Designing a nanobody against antibiotic biosynthesis monooxygenase

The target is antibiotic biosynthesis monooxygenase from Epibacterium ulvae.

Target sequence: MVKEAAIISLFPVEEFFGELLTLIESMLDKTRTFEGCEQACLMRSDDPAEVVIFTLWSSAEAYQTYVDWRIESGGLLTVQGMIEQDIKIKSYQVVA

Starting nanobody, numbered sequentially along the chain: EVQLVESGGGLVQAGGSLRLSCVASGITLSDEAMAWYRQPPGNERDWVATIFGGKTLYADSVKGRFTVSRDNAKNTLYLQMNSLEPEDTATYYCWDFEEEIWGQGTLVTVSS

Every structure and effect on binding here is a computational prediction, not a measurement.

Round 1. Would the T50->V variant outcompete the starting design for the target? Prediction: No, it would plausibly lose by a wide margin. T50, in CDR2, only grazes target M82. Valine replaces its hydroxyl with a methyl group, and the variant has no reliable modelled pose. So slight a contact does not explain the loss.

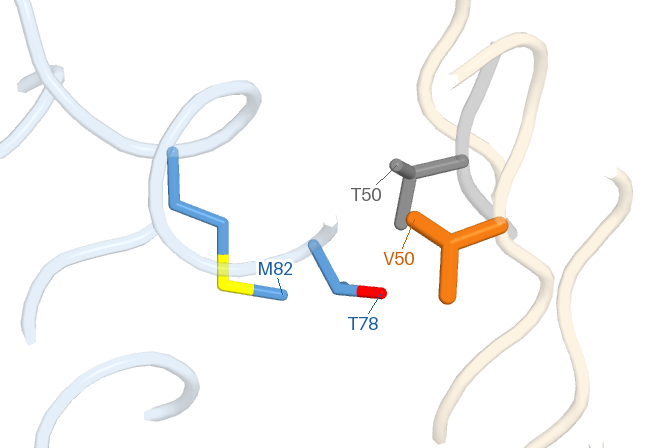
T50->V near target T78 and M82, with the old side chain gray, the new one orange and target residues blue. Each close-up shows one of several predicted models, with close polar atoms joined by dashes; a bond that most other predictions lack is treated as absent in the text.

Round 2. Does T56->N impair binding? Prediction: No, binding is left intact. T56, in CDR2, brushes target F16, while asparagine makes no lasting contact. The position seems to contribute little, and the starting design remains the current lead.

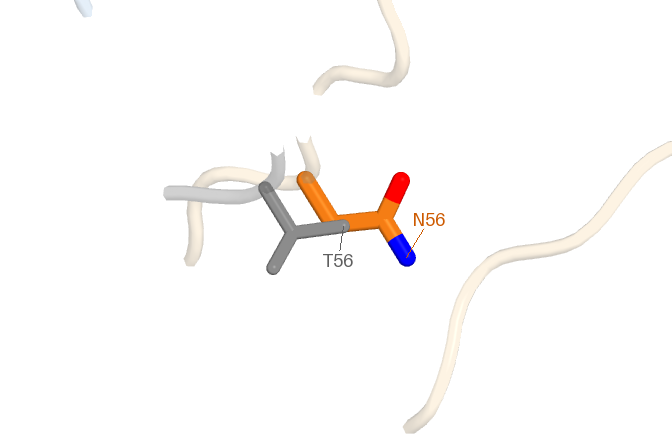
T56->N, with no target residue close enough to draw.

Round 3. Would ordering T50->V/K55->D/L57->V give me a better binder? Prediction: No, a far worse one, with no dependable pose. In CDR2, K55 forms a salt bridge with target E19, hydrogen-bonds to the E15 backbone and rests against F16 and E19. L57 lies against target F16 and M82. Aspartate could repel E19 and valine shortens the reach from 57, but T50->V alone already costs heavily, so neither can be singled out.

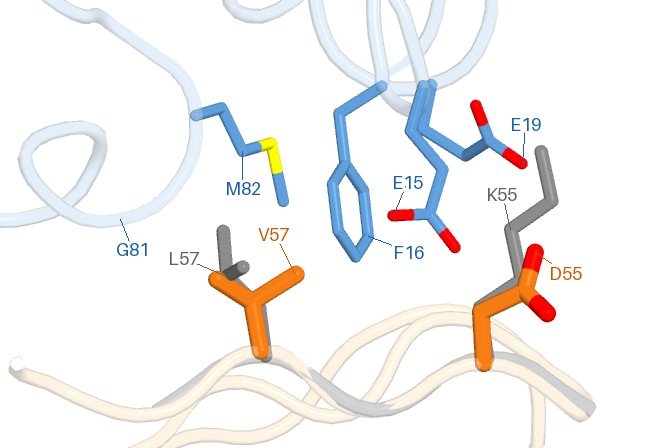
L57->V and K55->D laid onto the earlier design's pose, near target E15, F16, E19, G81 and M82.

Round 4. Is binding impaired by E98->F? Prediction: Not at all; it is enhanced. E98, in CDR3, only skims target S26 and K30. Phenylalanine settles against the helical residues T22, L23 and S26, probably covering nonpolar surface that a charged side chain suits poorly. This variant becomes the current lead.

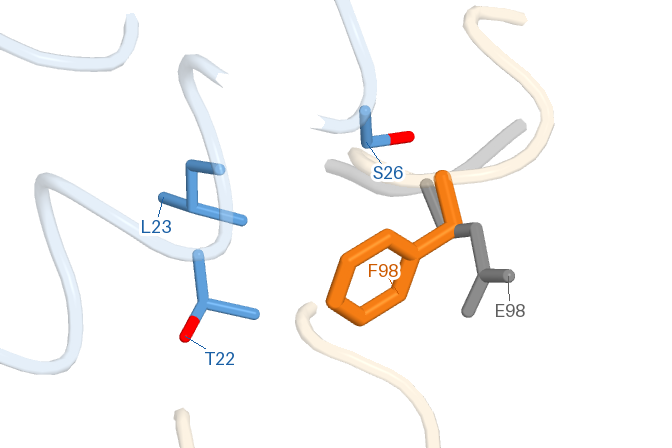
E98->F beside target T22, L23 and S26.

Round 5. Would the E100->L variant outcompete the current lead? Prediction: No, it would plausibly lose badly. E100, in CDR3, lies against target K30 and forms salt bridges with K30 and R70. Leucine cannot pair with these positive charges, which likely explains why no convincing pose emerges.

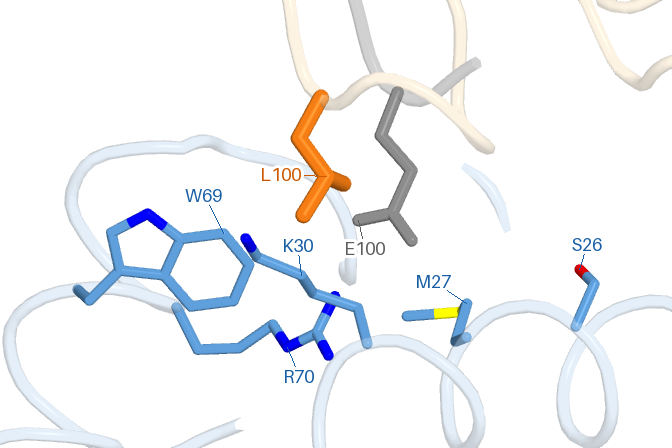
E100->L near target S26, M27, K30, W69 and R70.

Round 6. Does F97->A/E99->A/E100->R impair binding? Prediction: Yes, severely, and the pose becomes uncertain. In the current lead's CDR3, F97 contacts target L23 and T78, and the E99 backbone hydrogen-bonds to target K30. The swaps remove the ring, trim position 99 and put a positive charge where E100 pairs with K30 and R70. Ring loss and repulsion are both plausible causes, but this round cannot separate them.

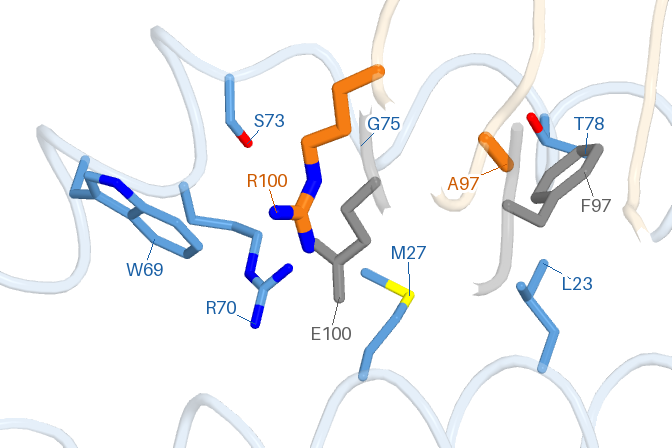
E100->R and F97->A near target L23, M27, R70 and T78.

Round 7. Would ordering T50->V/G53->N/W95->Y give me a better binder? Prediction: Yes, a better one, which becomes the current lead. V50 now sits against target F16 and G81. In CDR2, G53 has no stable contact, whereas N53 touches and hydrogen-bonds to target E19. In CDR3, Y95 keeps the tryptophan's contact with target T78. Binder F52 trades target T22 and L23 for M82, and framework Y37 stops resting on target L77. No single swap earns the credit, and the contrast with round 1 suggests that the effect of V50 depends on the surrounding sequence.

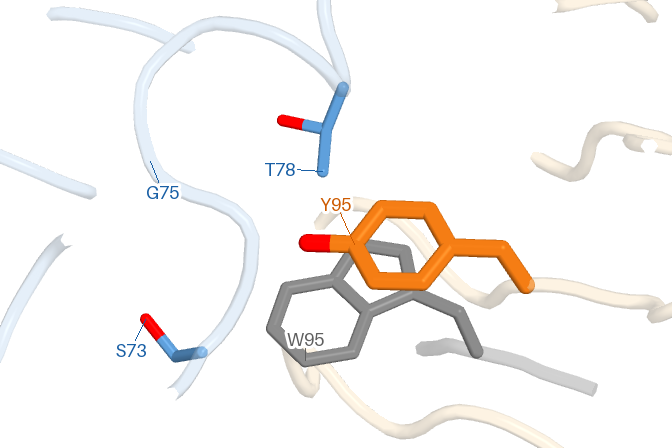
W95->Y near target S73, G75 and T78.

Round 8. Is binding impaired by L57->R? Prediction: Not at all; it improves. L57 by now touches only target F16. Arginine keeps that contact, reaches V13 and hydrogen-bonds to the G81 backbone. Its long chain and polar tip appear to suit a spot where nonpolar loop residues lie near an accessible backbone. R57 joins the current lead.

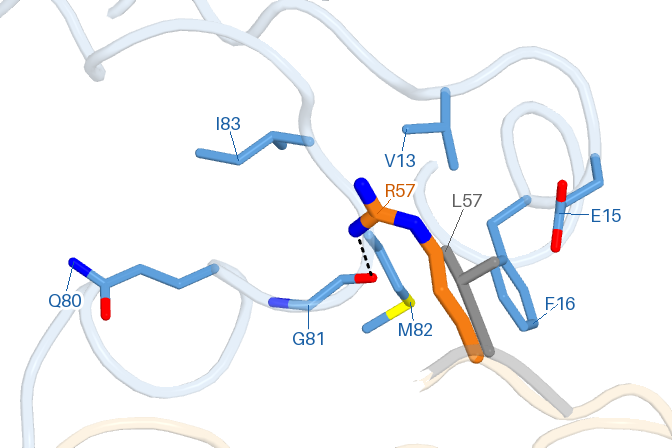
L57->R near target V13, F16, G81 and M82.

Round 9. Would the E99->Q variant outcompete the current lead? Prediction: Plausibly not; they look evenly matched. Glutamate and glutamine both just graze target K30, so the charge at this CDR3 position seems to matter little. E99 stays.

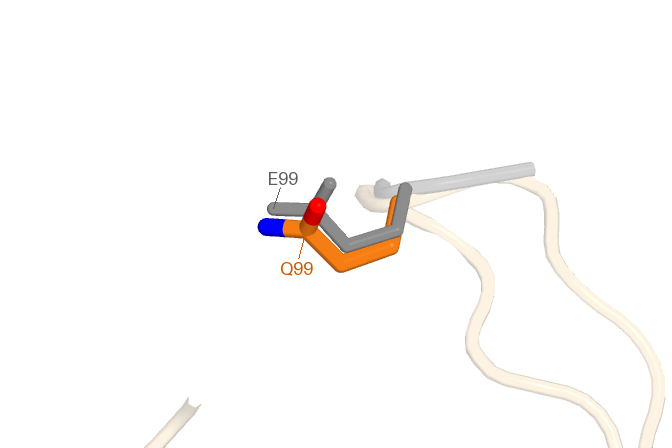
E99->Q, with no target residue near enough to show.

Round 10. Does F52->R impair binding? Prediction: Yes, greatly. F52, in CDR2, nestles against target F16, E19 and M82, and arginine keeps only E19. Binder N53 also stops resting on E19, although Y37 gains a hydrogen bond to the target L77 backbone. Even with an acid nearby, a positive side chain seems a poor substitute for a ring covering F16 and M82.

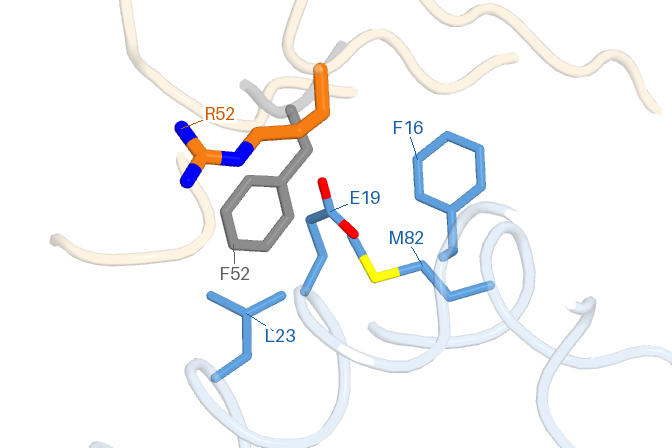
F52->R near target F16, E19, L23 and M82.

Round 11. Would ordering F97->A give me a better binder? Prediction: No, a worse one. F97 spans target L23, T78 and M82, while alanine reaches only L23. Binder F52 loses target F16, and E100 no longer lies against K30. New contacts from binder Y37 to L77 and K55 to E19 do not compensate. The ring probably fills a hydrophobic space and helps seat the rest of the interface.

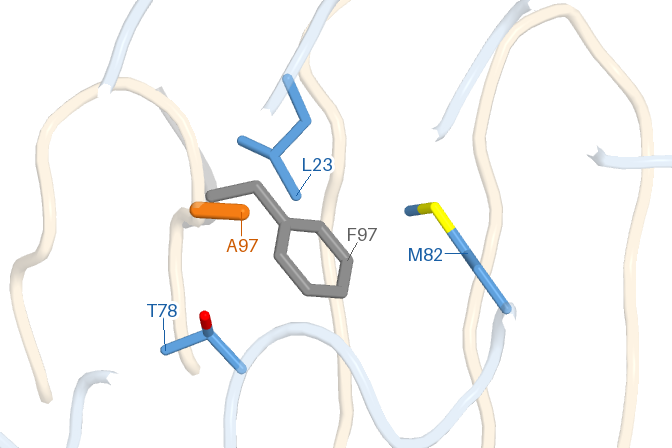
F97->A near target L23, T78 and M82.

Round 12. Is binding impaired by E100->K? Prediction: Yes, it is impaired. The salt bridges to target K30 and R70 disappear. Lysine instead hydrogen-bonds to target S26 and touches M27, while binder F52 picks up L23. These contacts seem unable to replace the charge pairing, consistent with the loss on E100->L.

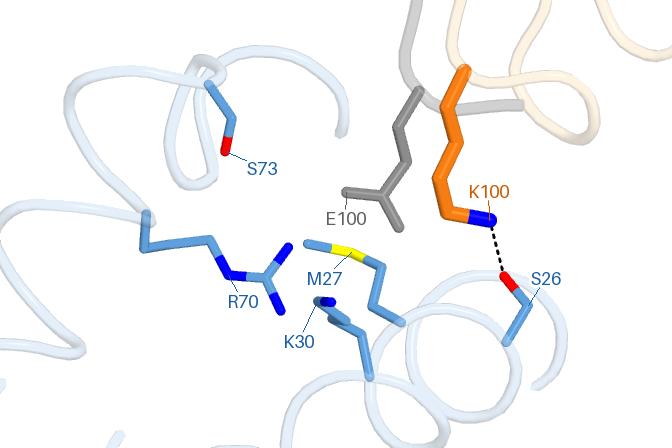
E100->K near target S26, M27, K30 and R70.

Round 13. Would the V50->G/Y95->T/F97->D variant outcompete the current lead? Prediction: No, it would plausibly fall far behind, with no trustworthy pose. Glycine removes the side chain against target F16 and G81, threonine removes a ring from T78, and aspartate puts a charge beside L23 and M82. Lost nonpolar contact is a likely cause, though each swap's share is unknown.

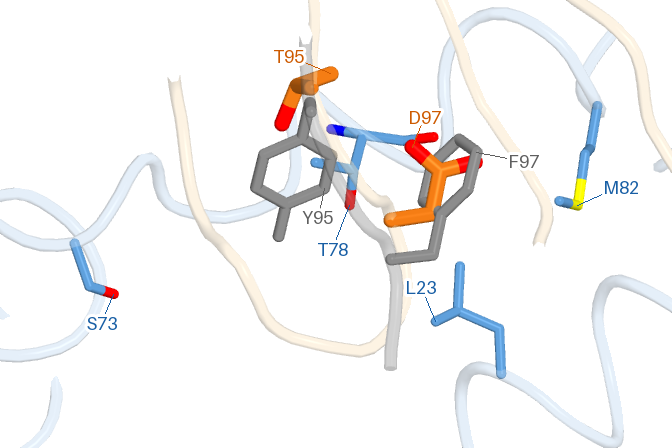
F97->D and Y95->T near target L23, S73, T78 and M82.

Round 14. Does N53->D/K55->R/E99->N impair binding? Prediction: Yes, binding is weakened. D53 replaces the hydrogen bond to target E19 with a negative charge close to that acid. R55 preserves the lysine's contacts with E15, F16 and E19, and N99 gives up only a faint touch on K30. Repulsion at 53 is the likeliest explanation, but it is not tested alone.

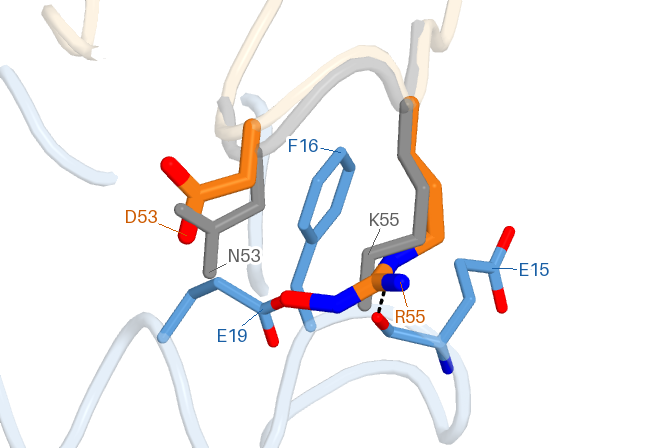
K55->R and N53->D near target E15, F16 and E19.

Round 15. Would ordering F98->W give me a better binder? Prediction: No, an equivalent one. Tryptophan covers the same target residues, T22, L23 and S26. The larger ring fits but apparently adds nothing, so F98 stays.

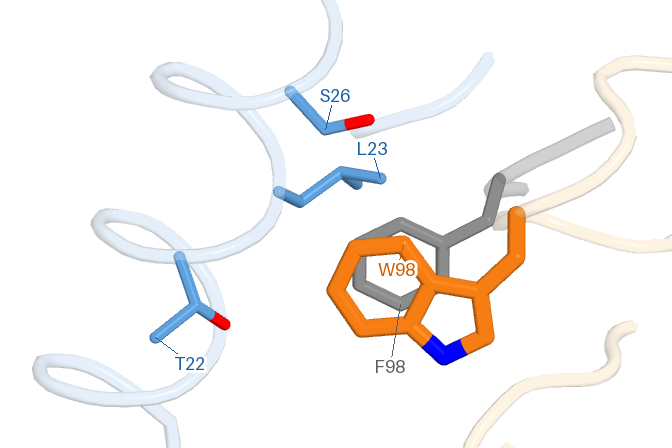
F98->W beside target T22, L23 and S26.

Round 16. Is binding impaired by F52->Y? Prediction: No, it is preserved. Tyrosine keeps the contacts with target F16, E19 and M82 and adds a hydrogen bond to the E19 backbone, with no clear benefit. Together with round 10, this suggests that the ring is what counts. F52 is retained.

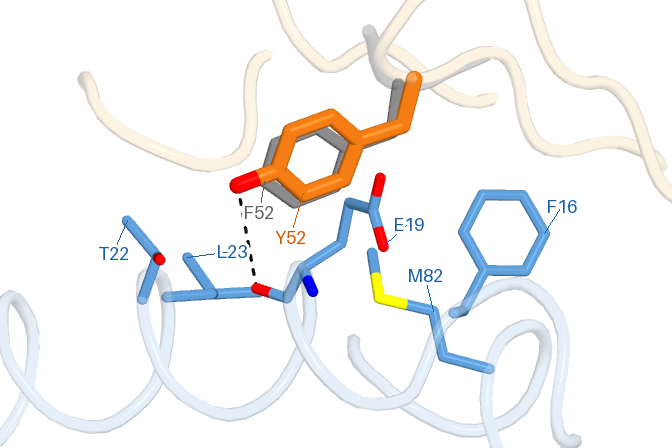
F52->Y near target F16, E19, T22, L23 and M82.

Round 17. Would the N53->W variant outcompete the current lead? Prediction: Plausibly not; the two look level. Tryptophan gives up the hydrogen bond to target E19 and leans on T22, while binder F52 gains L23 and K55 rests against E19. The new packing may offset the lost bond. N53 remains.

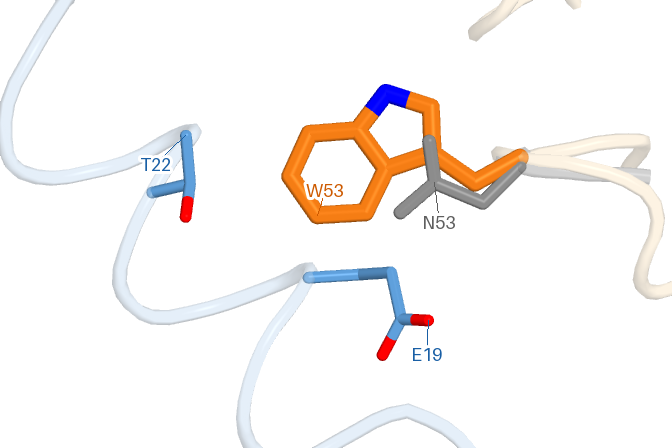
N53->W near target E19 and T22.

Round 18. Does V50->I impair binding? Prediction: No, binding is essentially unchanged. Isoleucine meets target F16 and G81 just as valine does. There seems to be room for the extra carbon but no reward for it, and V50 stays.

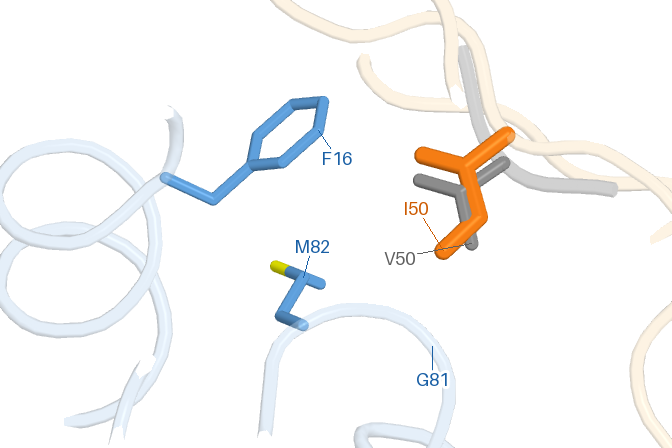
V50->I near target F16, G81 and M82.

The best design overall is the lead from round 8, carrying T50->V/G53->N/L57->R/W95->Y/E98->F. It has a confident modelled interface and is predicted to bind far better than the start.

Final sequence: EVQLVESGGGLVQAGGSLRLSCVASGITLSDEAMAWYRQPPGNERDWVAVIFNGKTRYADSVKGRFTVSRDNAKNTLYLQMNSLEPEDTATYYCYDFFEEIWGQGTLVTVSS

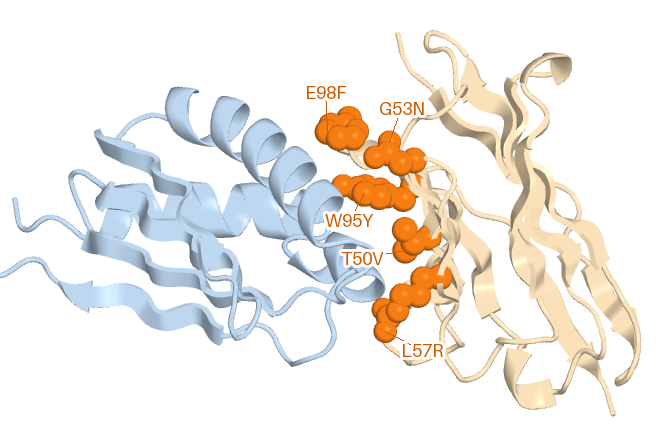
The final complex, with the target pale blue, the binder pale orange and side chains that differ from the start as orange spheres.

For this target, the predictions favor aromatic rings over its nonpolar surface: phenylalanine or tyrosine at binder 52 against F16 and M82, phenylalanine at 97 against L23, T78 and M82, and phenylalanine or tryptophan at 98 against T22, L23 and S26. Binder Y95 and framework Y37 and W102 gather around target T78, while framework W47 covers Q80 and G81, though the framework positions are never varied. Valine or isoleucine suits 50 in the final sequence, but valine is unfavorable in the starting one.

The predictions also favor matched polar groups around those rings: glutamate at binder 100 for target K30 and R70, a positive side chain at 55 for E19, and arginine at 57 reaching V13 and the G81 backbone. Position 53 accepts asparagine or tryptophan, and 56 and 99 tolerate mild polar swaps. They argue against removing the rings at 52 or 97, against neutralizing or reversing the charge at 100 and, less certainly, against placing acids at 53 or 55 beside target E19.